The chemical problem at this site is a mixed surface: backbone groups that need hydrogen-bond partners lie among greasy side chains and scattered charges. The target is a lipocalin/cytosolic fatty-acid binding domain-containing protein from Polypedilum vanderplanki, and the binder is a 93-residue minibinder. All structures and binding outcomes here come from computation, not measurement.

The target sequence is MEKFCNKQYKQISRDEFYDEYLKGLGYNYLIRKIATNLFITSKLSKINDEEFKIETSTLLSSQALTFKIGKEIENFTIEGRKVKSTFTIDDNKLIEKQIEGDKKVTIVRKFHDSELIIDLSVNGITTRLKNILIK

The starting binder is MKPLFEQKFSLELFASLAEELVKKIKKLIEKRGSEEIDIIKLEMEKLGGGKSRVSVYARNSKPASSAFDFLRDLHAVAMEILVENEKLEEKLQ

Backbone model:
């Protein structure tokens, strides 16, 4: 995982299920229309032996969260949800499991040298986002 | 103090909607958030042409659920105003 730290990946495409995923998160039509036009840039950093930081940004907003692997924490997502997040690592995958009431979301960030593939899942719906290394 | 969570947003809006957003955010701050958020900054900048920019920075170094309730409410207000701004922009074009 450390070899992928301090690199910026910019989202370049989404599959045909992205809108259905947003609907599964509970967003209305107008919010989904805005979200569909906002592409996310992601960066992972290792802060120390125990802590990582995930930074996400769009044209309109940015945020950063510091976390420990395997430790559940309060989180606020770039799309505006308050969740409890637990992060785990499986080889080149950073797996984030989110709990928002009865709703469970899984985010799998699969890092490669020049791309980042992100799978977002809720209510049996999975959407895939493709991101490319830009820095 | 070492932040656990940081958030920033910057929205370019028609001036009347920017003023409304600032008013709504100030109301949220007065109600709850500043006691549970380490730092919150709210700025409005006039851009000319009847536009203004509203910028918010929030930082939390404590794992407080109520701090994230504030961030959720802040985001909801910002999105509501952004939707109204997009509708107005389409109407003028």
């Amino acid at each position: 995982m450390e070899k992928f730290c301090n690199k910026q990946y910019k989202q370049i495409s989404r599959d045909e299920f992205y809108d259905e995923y947003l609907k599964g998160l509970g967003y209305n039509y107008l919010i989904r229309k805005i979200a569909t036009n906002l592409f996310i840039t992601s960066k992972l950093s290792k802060i120390n032996d125990e802590e990582f930081k995930i930074e996400t940004s769009t044209l309109l907003s940015s945020q950063a969260l510091t976390f420990k692997i395997g430790k559940e924490i309060e989180n606020f997502t770039i799309e505006g949800r308050k969740v409890k997040s637990t992060f785990t690592i499986d080889d080149n995958k950073l797996i984030e499991k989110q709990i928002e009431g009865d709703k469970k979301v899984t985010i799998v960030r699969k890092f490669h040298d020049s791309e980042l593939i992100i799978d977002l899942s809720v209510n049996g719906i999975t959407t895939r986002l493709k991101n490319i290394l830009i820095k | 103090m070492k932040p656990l969570f940081e958030q920033k947003f910057s929205l370019e809006l028609f001036a009347s909607l920017a003023e409304e957003l600032v008013k709504k955010i100030k109301k949220l701050i007065e109600k709850r958030g500043s006691e549970e958020i380490d730092i919150i900054k709210l700025e409005m900048e006039k851009l000319g042409g009847g536009k203004s920019r509203v910028s918010v920075y929030a930082r939390n170094s404590k794992p407080a659920s109520s701090a994230f309730d504030f961030l959720r409410d802040l985001h909801a207000v910002a999105m509501e105003i952004l939707v109204e701004n997009e509708k107005l922009e389409e109407k003028l074009q």

The binder's first strand pairs with target residues Leu60 to Thr66, while its second helix lies across target Phe76 and Lys82 and reaches Leu30, Ile31 and Ile34. Each variant mutates the incumbent, the best binder so far, and is compared with it.

Is the Phe5 to Tyr variant predicted to be the better binder? No, it is predicted worse. On the first strand, Phe5 rests against target Gln63, Leu65 and Phe76, whereas Tyr only grazes them. Nearby backbone bonds to target Ala64 and Thr66 disappear, as does binder Lys2's salt bridge to target Glu51. The hydroxyl probably suits this largely greasy spot poorly.

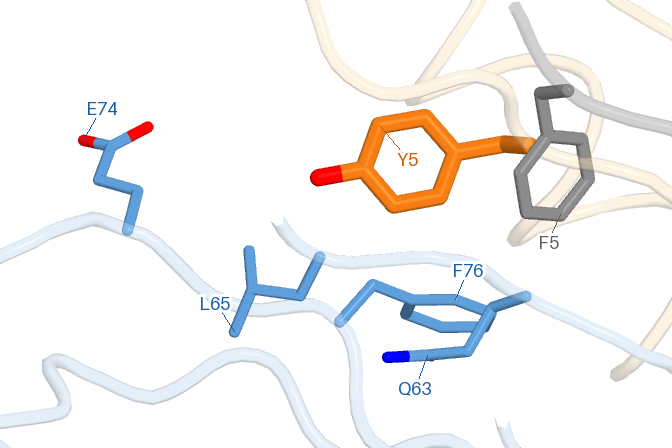
Phe5 to Tyr, overlaid near target Gln63, Leu65 and Phe76, with the old side chain gray, the new orange and target residues blue. Throughout, dashed lines are the polar contacts of just the one model drawn; a bond that most other predictions lack is treated as absent in the text.

Does Phe68 to Trp leave predicted binding unchanged? No, it falls sharply. From the second helix, Phe68 lies against target Glu74, Asn75, Phe76 and Lys82. With Trp, the binder has no reliable placement, suggesting that the larger ring does not fit.

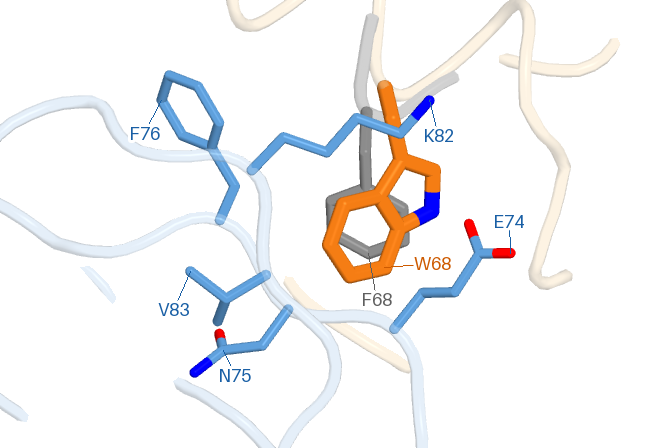
Phe68 to Trp beside target Glu74, Asn75, Phe76 and Lys82.

What verdict would you give Phe5 to Lys, Leu11 to Met, Ser65 to Ala and Glu90 to Asn together? Strongly unfavourable; predicted binding drops far. No dependable complex emerges. Lys puts a charge where Phe5 meets greasy partners, and Ala lacks the hydroxyl Ser65 offers target Lys82. Either could hurt, but neither is separated from the changes facing target Leu60 and Lys33.

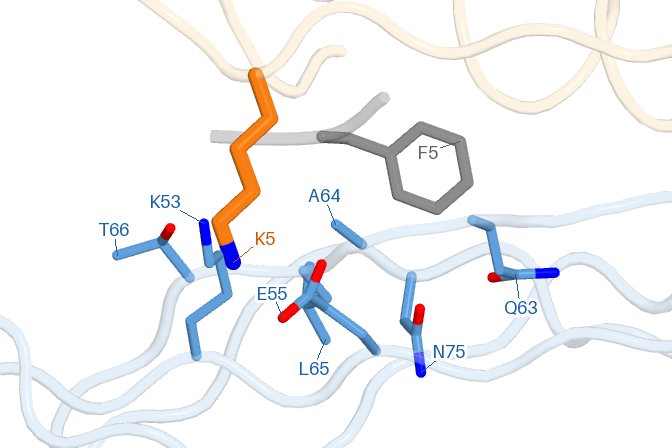
Phe5 to Lys, laid onto the earlier pose near target Gln63, Ala64 and Leu65.

Does Ser10 to Arg make a better binder in the model? No, a worse one. Ser10 pairs its backbone with target Leu60, while Arg holds no lasting contact, and the distant Lys2 salt bridge also goes. The long side chain may unsettle this end of the strand.

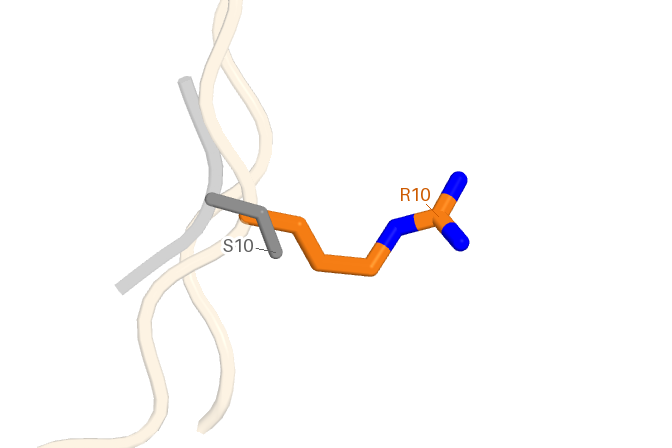
Ser10 to Arg, overlaid, with no target residue close enough to draw.

Is the Asn60 to Leu variant predicted to bind better? Yes, and it becomes the incumbent. This position on the binder's third strand makes no sustained target contact with either residue, though binder Pro3 gains a backbone hydrogen bond to target Thr66. Leu may steady the binder's own sheet, an indirect effect the contacts cannot establish.

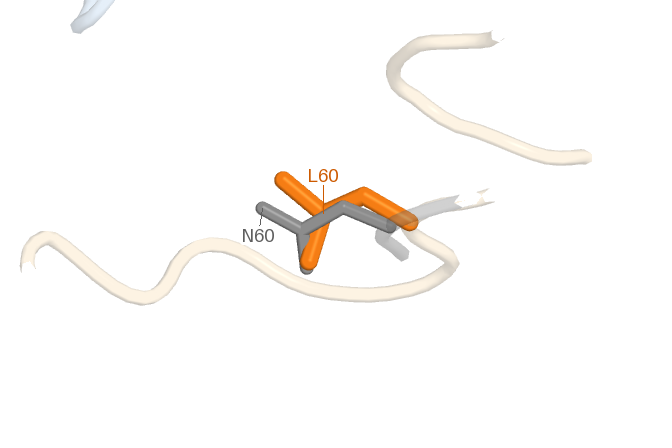
Asn60 to Leu, with no target residue within drawing range.

Do Lys8 to Arg, Phe68 to Leu, Arg72 to Val and Leu82 to Ile leave predicted binding unchanged? No, it goes down steeply. Arg8 loses the backbone pairing with target Ser62, Leu68 gives up target Asn75 and Phe76, and Ile82 only brushes target Ile34. Val72 still meets target Phe76 and adds Lys82. Both strand and helix loosen, so no single mutation can be blamed.

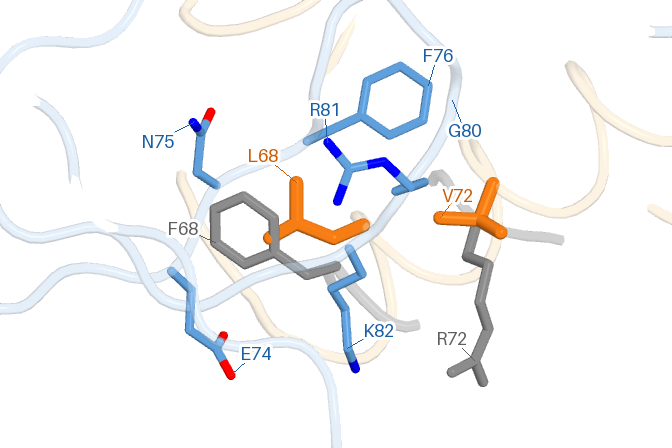
Phe68 to Leu and Arg72 to Val near target Glu74, Phe76 and Lys82.

How would you judge Gln7 to Ile? Very unfavourable; computed binding falls a long way. Gln7 sits against target Gln63 and Phe76, but Ile ends up skimming target Leu60 and Ser61. The strand slips by two residues, so binder Leu4 pairs with target Ala64 instead of Thr66. In this sequence context, Ile apparently favors a poorer alignment.

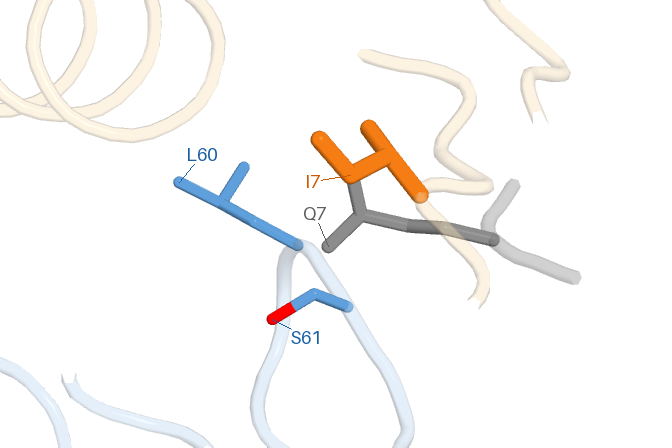
Gln7 to Ile, overlaid near target Leu60 and Ser61.

Does Pro3 to Gln improve predicted binding? No, it is about the same. In the loop before the first strand, Gln trades Pro3's backbone bond to target Thr66 for contact with target Ile73. The exchange may roughly balance, and the incumbent stays.

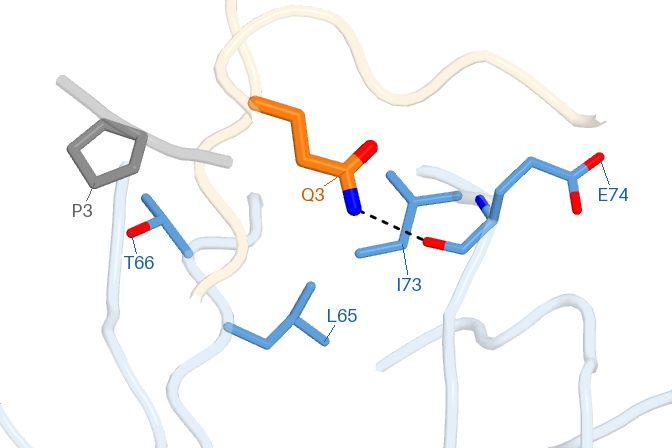
Pro3 to Gln, overlaid near target Thr66 and Ile73.

Is the Leu11 to Val variant predicted to be the stronger binder? No, it is comparable, and is not kept. At the first strand's end, Leu11 leans on target Leu60, which the shorter Val scarcely reaches. That greasy contact seems to contribute little.

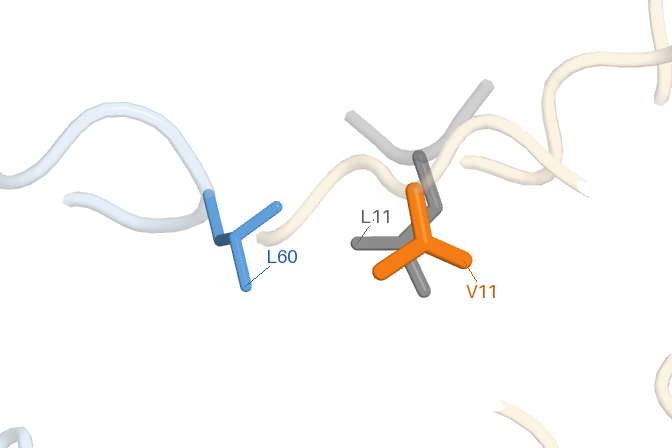
Leu11 to Val beside target Leu60.

Does modelled binding hold steady with Phe5 to Tyr, Gln7 to Ser, Phe68 to Trp and Arg72 to Val? No, it plunges. All the original residues touch target Phe76, and the variant finds no trustworthy pose. Tyr5 and Trp68 each hurt alone earlier, so the result says little about Ser7 or Val72.

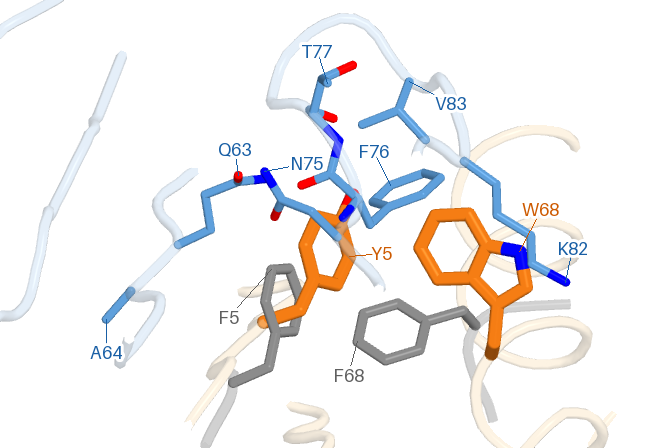
Phe5 to Tyr and Phe68 to Trp, laid onto the earlier pose near target Gln63, Phe76 and Lys82.

What is the verdict on Pro3 to Asn? Neutral; predicted binding is flat, and Pro stays. Asn preserves the backbone bond to target Thr66, although binder Lys2 loses a contact with target Ile47. This loop position appears tolerant of polar replacements.

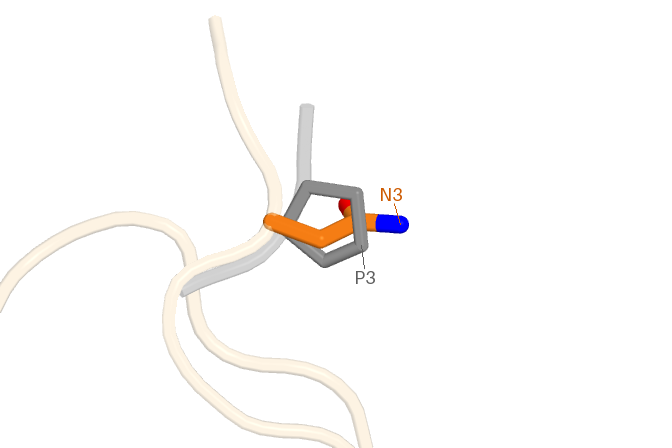
Pro3 to Asn, with no target residue near enough to show.

Does Phe68 to Lys make a better binder by prediction? No, a far worse one. The ring's packing around target Phe76 gives way to no credible pose. A flexible, positive chain probably cannot replace that flat surface, particularly beside the positive target Lys82.

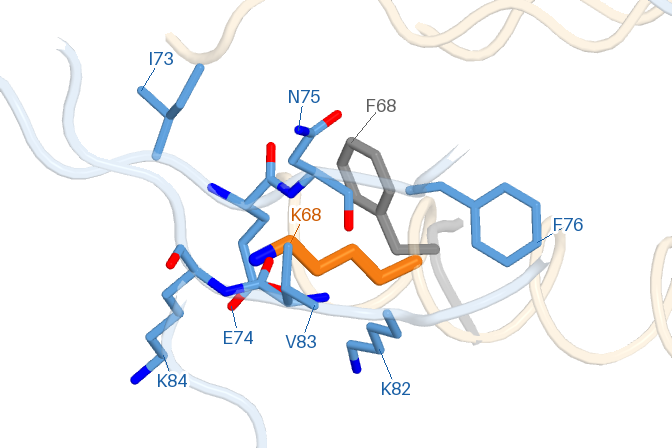
Phe68 to Lys, laid onto the earlier pose near target Glu74, Phe76 and Lys82.

Is a variant with Glu6 to Gln, Phe9 to Trp, Ser10 to Ala and Phe68 to Tyr predicted to bind better? No, worse. Gln6 and Ala10 retain their backbone pairing, and Trp9 still covers target Ser61. Tyr68 keeps Phe's partners and adds a hydrogen bond to the backbone of target Glu74, while binder Gln7 gains one to target Gln63. Apart from Lys2 leaving target Ile47, the contacts offer no explanation.

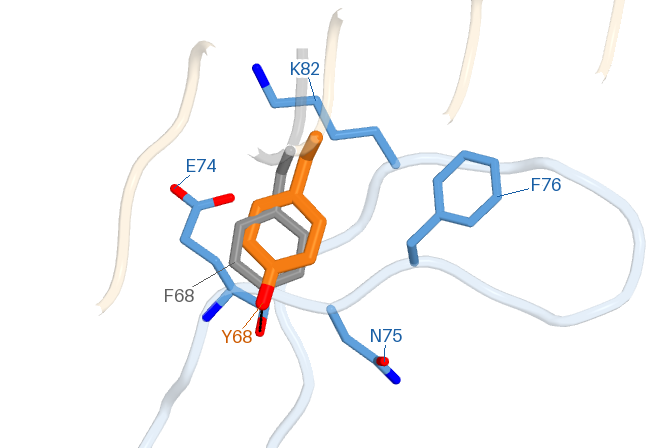
Phe68 to Tyr beside target Glu74, Asn75, Phe76 and Lys82.

Is predicted binding unchanged by Pro3 to Lys, Leu4 to Met, Asp69 to Ala and Met79 to Ile? No, it drops heavily. The binder has no convincing position. Ala cannot make Asp69's salt bridge to target Lys82, and branched Ile may fit target Ile31 and Ile34 less well than flexible Met. The mutations near target Thr66 could also contribute.

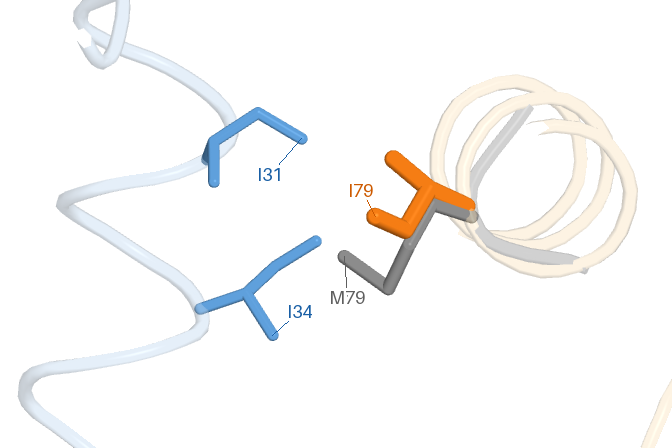
Met79 to Ile, laid onto the earlier pose near target Ile31 and Ile34.

What verdict does Leu4 to Ile earn? Neutral; computed binding is level, and the incumbent stands. Ile maintains the strand pairing with target Thr66, though Pro3's bond lapses. Because the pairing uses the backbone, swapping similar greasy side chains plausibly matters little.

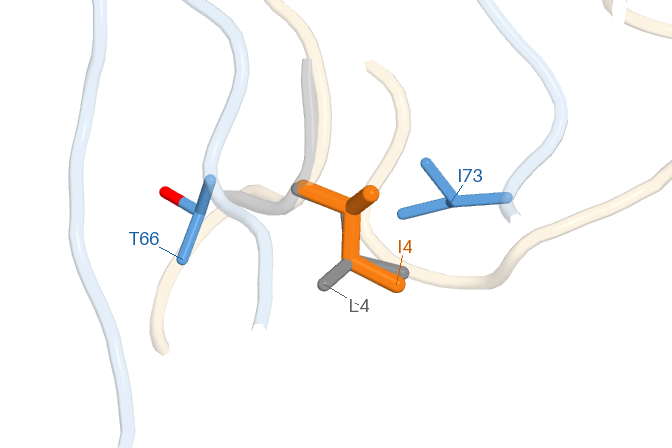
Leu4 to Ile near target Thr66 and Ile73.

Do Leu4 to Lys, Gln7 to Ile, Phe9 to Tyr and Ala58 to Ile make a better binder? Yes, by prediction, and all pass into the new incumbent. Lys4 keeps the backbone bond to target Thr66, packs against it and forms a salt bridge with target Glu51. Tyr9 stays on target Ser61, and Ile58, on the third strand, has no persistent target contact.

Ile7, so damaging alone, now sits on target Gln63 and Phe76 with the strand in its original alignment. The new salt bridge may anchor that alignment, but no variant isolates it. Meanwhile, binder His75 gains target Glu79, and binder Lys2, Pro3 and Arg72 lose contacts.

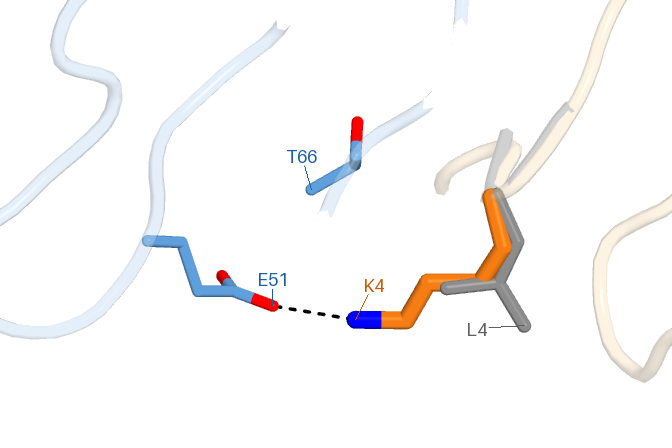
Leu4 to Lys beside target Glu51 and Thr66.

Is the Leu71 to Ile variant predicted to be the better binder? Yes, and it takes over as incumbent. Both side chains reach target Phe76 from the second helix. With Ile, binder Arg72 returns to that ring while His75 leaves target Glu79, so the different branching may seat the helix more snugly.

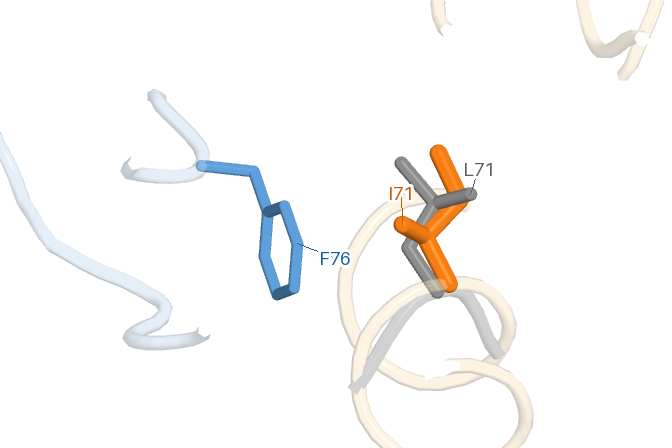
Leu71 to Ile beside target Phe76.

This variant is the overall best, with a confidently modelled interface and far better predicted binding than the start. It carries Leu4 to Lys, Gln7 to Ile, Phe9 to Tyr, Ala58 to Ile, Asn60 to Leu and Leu71 to Ile.

Its sequence is MKPKFEIKYSLELFASLAEELVKKIKKLIEKRGSEEIDIIKLEMEKLGGGKSRVSVYIRLSKPASSAFDFIRDLHAVAMEILVENEKLEEKLQ

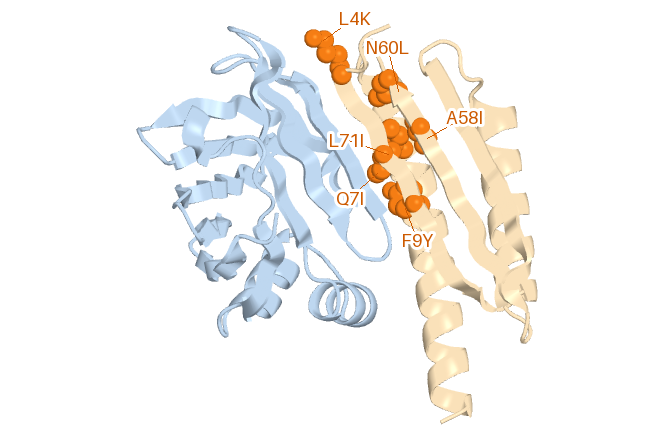
The final complex, with the target pale blue, the binder pale orange and mutated side chains as orange spheres.

The predictions favor a strand paired in register with target Leu60 to Thr66 through binder positions 4, 6, 8 and 10, with Lys4 facing target Glu51 and a small residue at 10. Around target Phe76, they favor Phe at binder positions 5 and 68 and Ile at 71, with Ile7 succeeding only alongside Lys4, Tyr9 and Ile58. Away from the interface, the binder benefits from Leu at 60.

The best model also keeps binder Ser65 and Asp69 as polar partners for target Lys82, and greasy Met79, Leu82 and Val83 against the target's helical patch, though none is tested alone. Binder positions 3 and 11 tolerate the single mutations tried. The predictions argue against Tyr at 5, Arg at 10, Trp or Lys at 68, and changes that let the strand slip.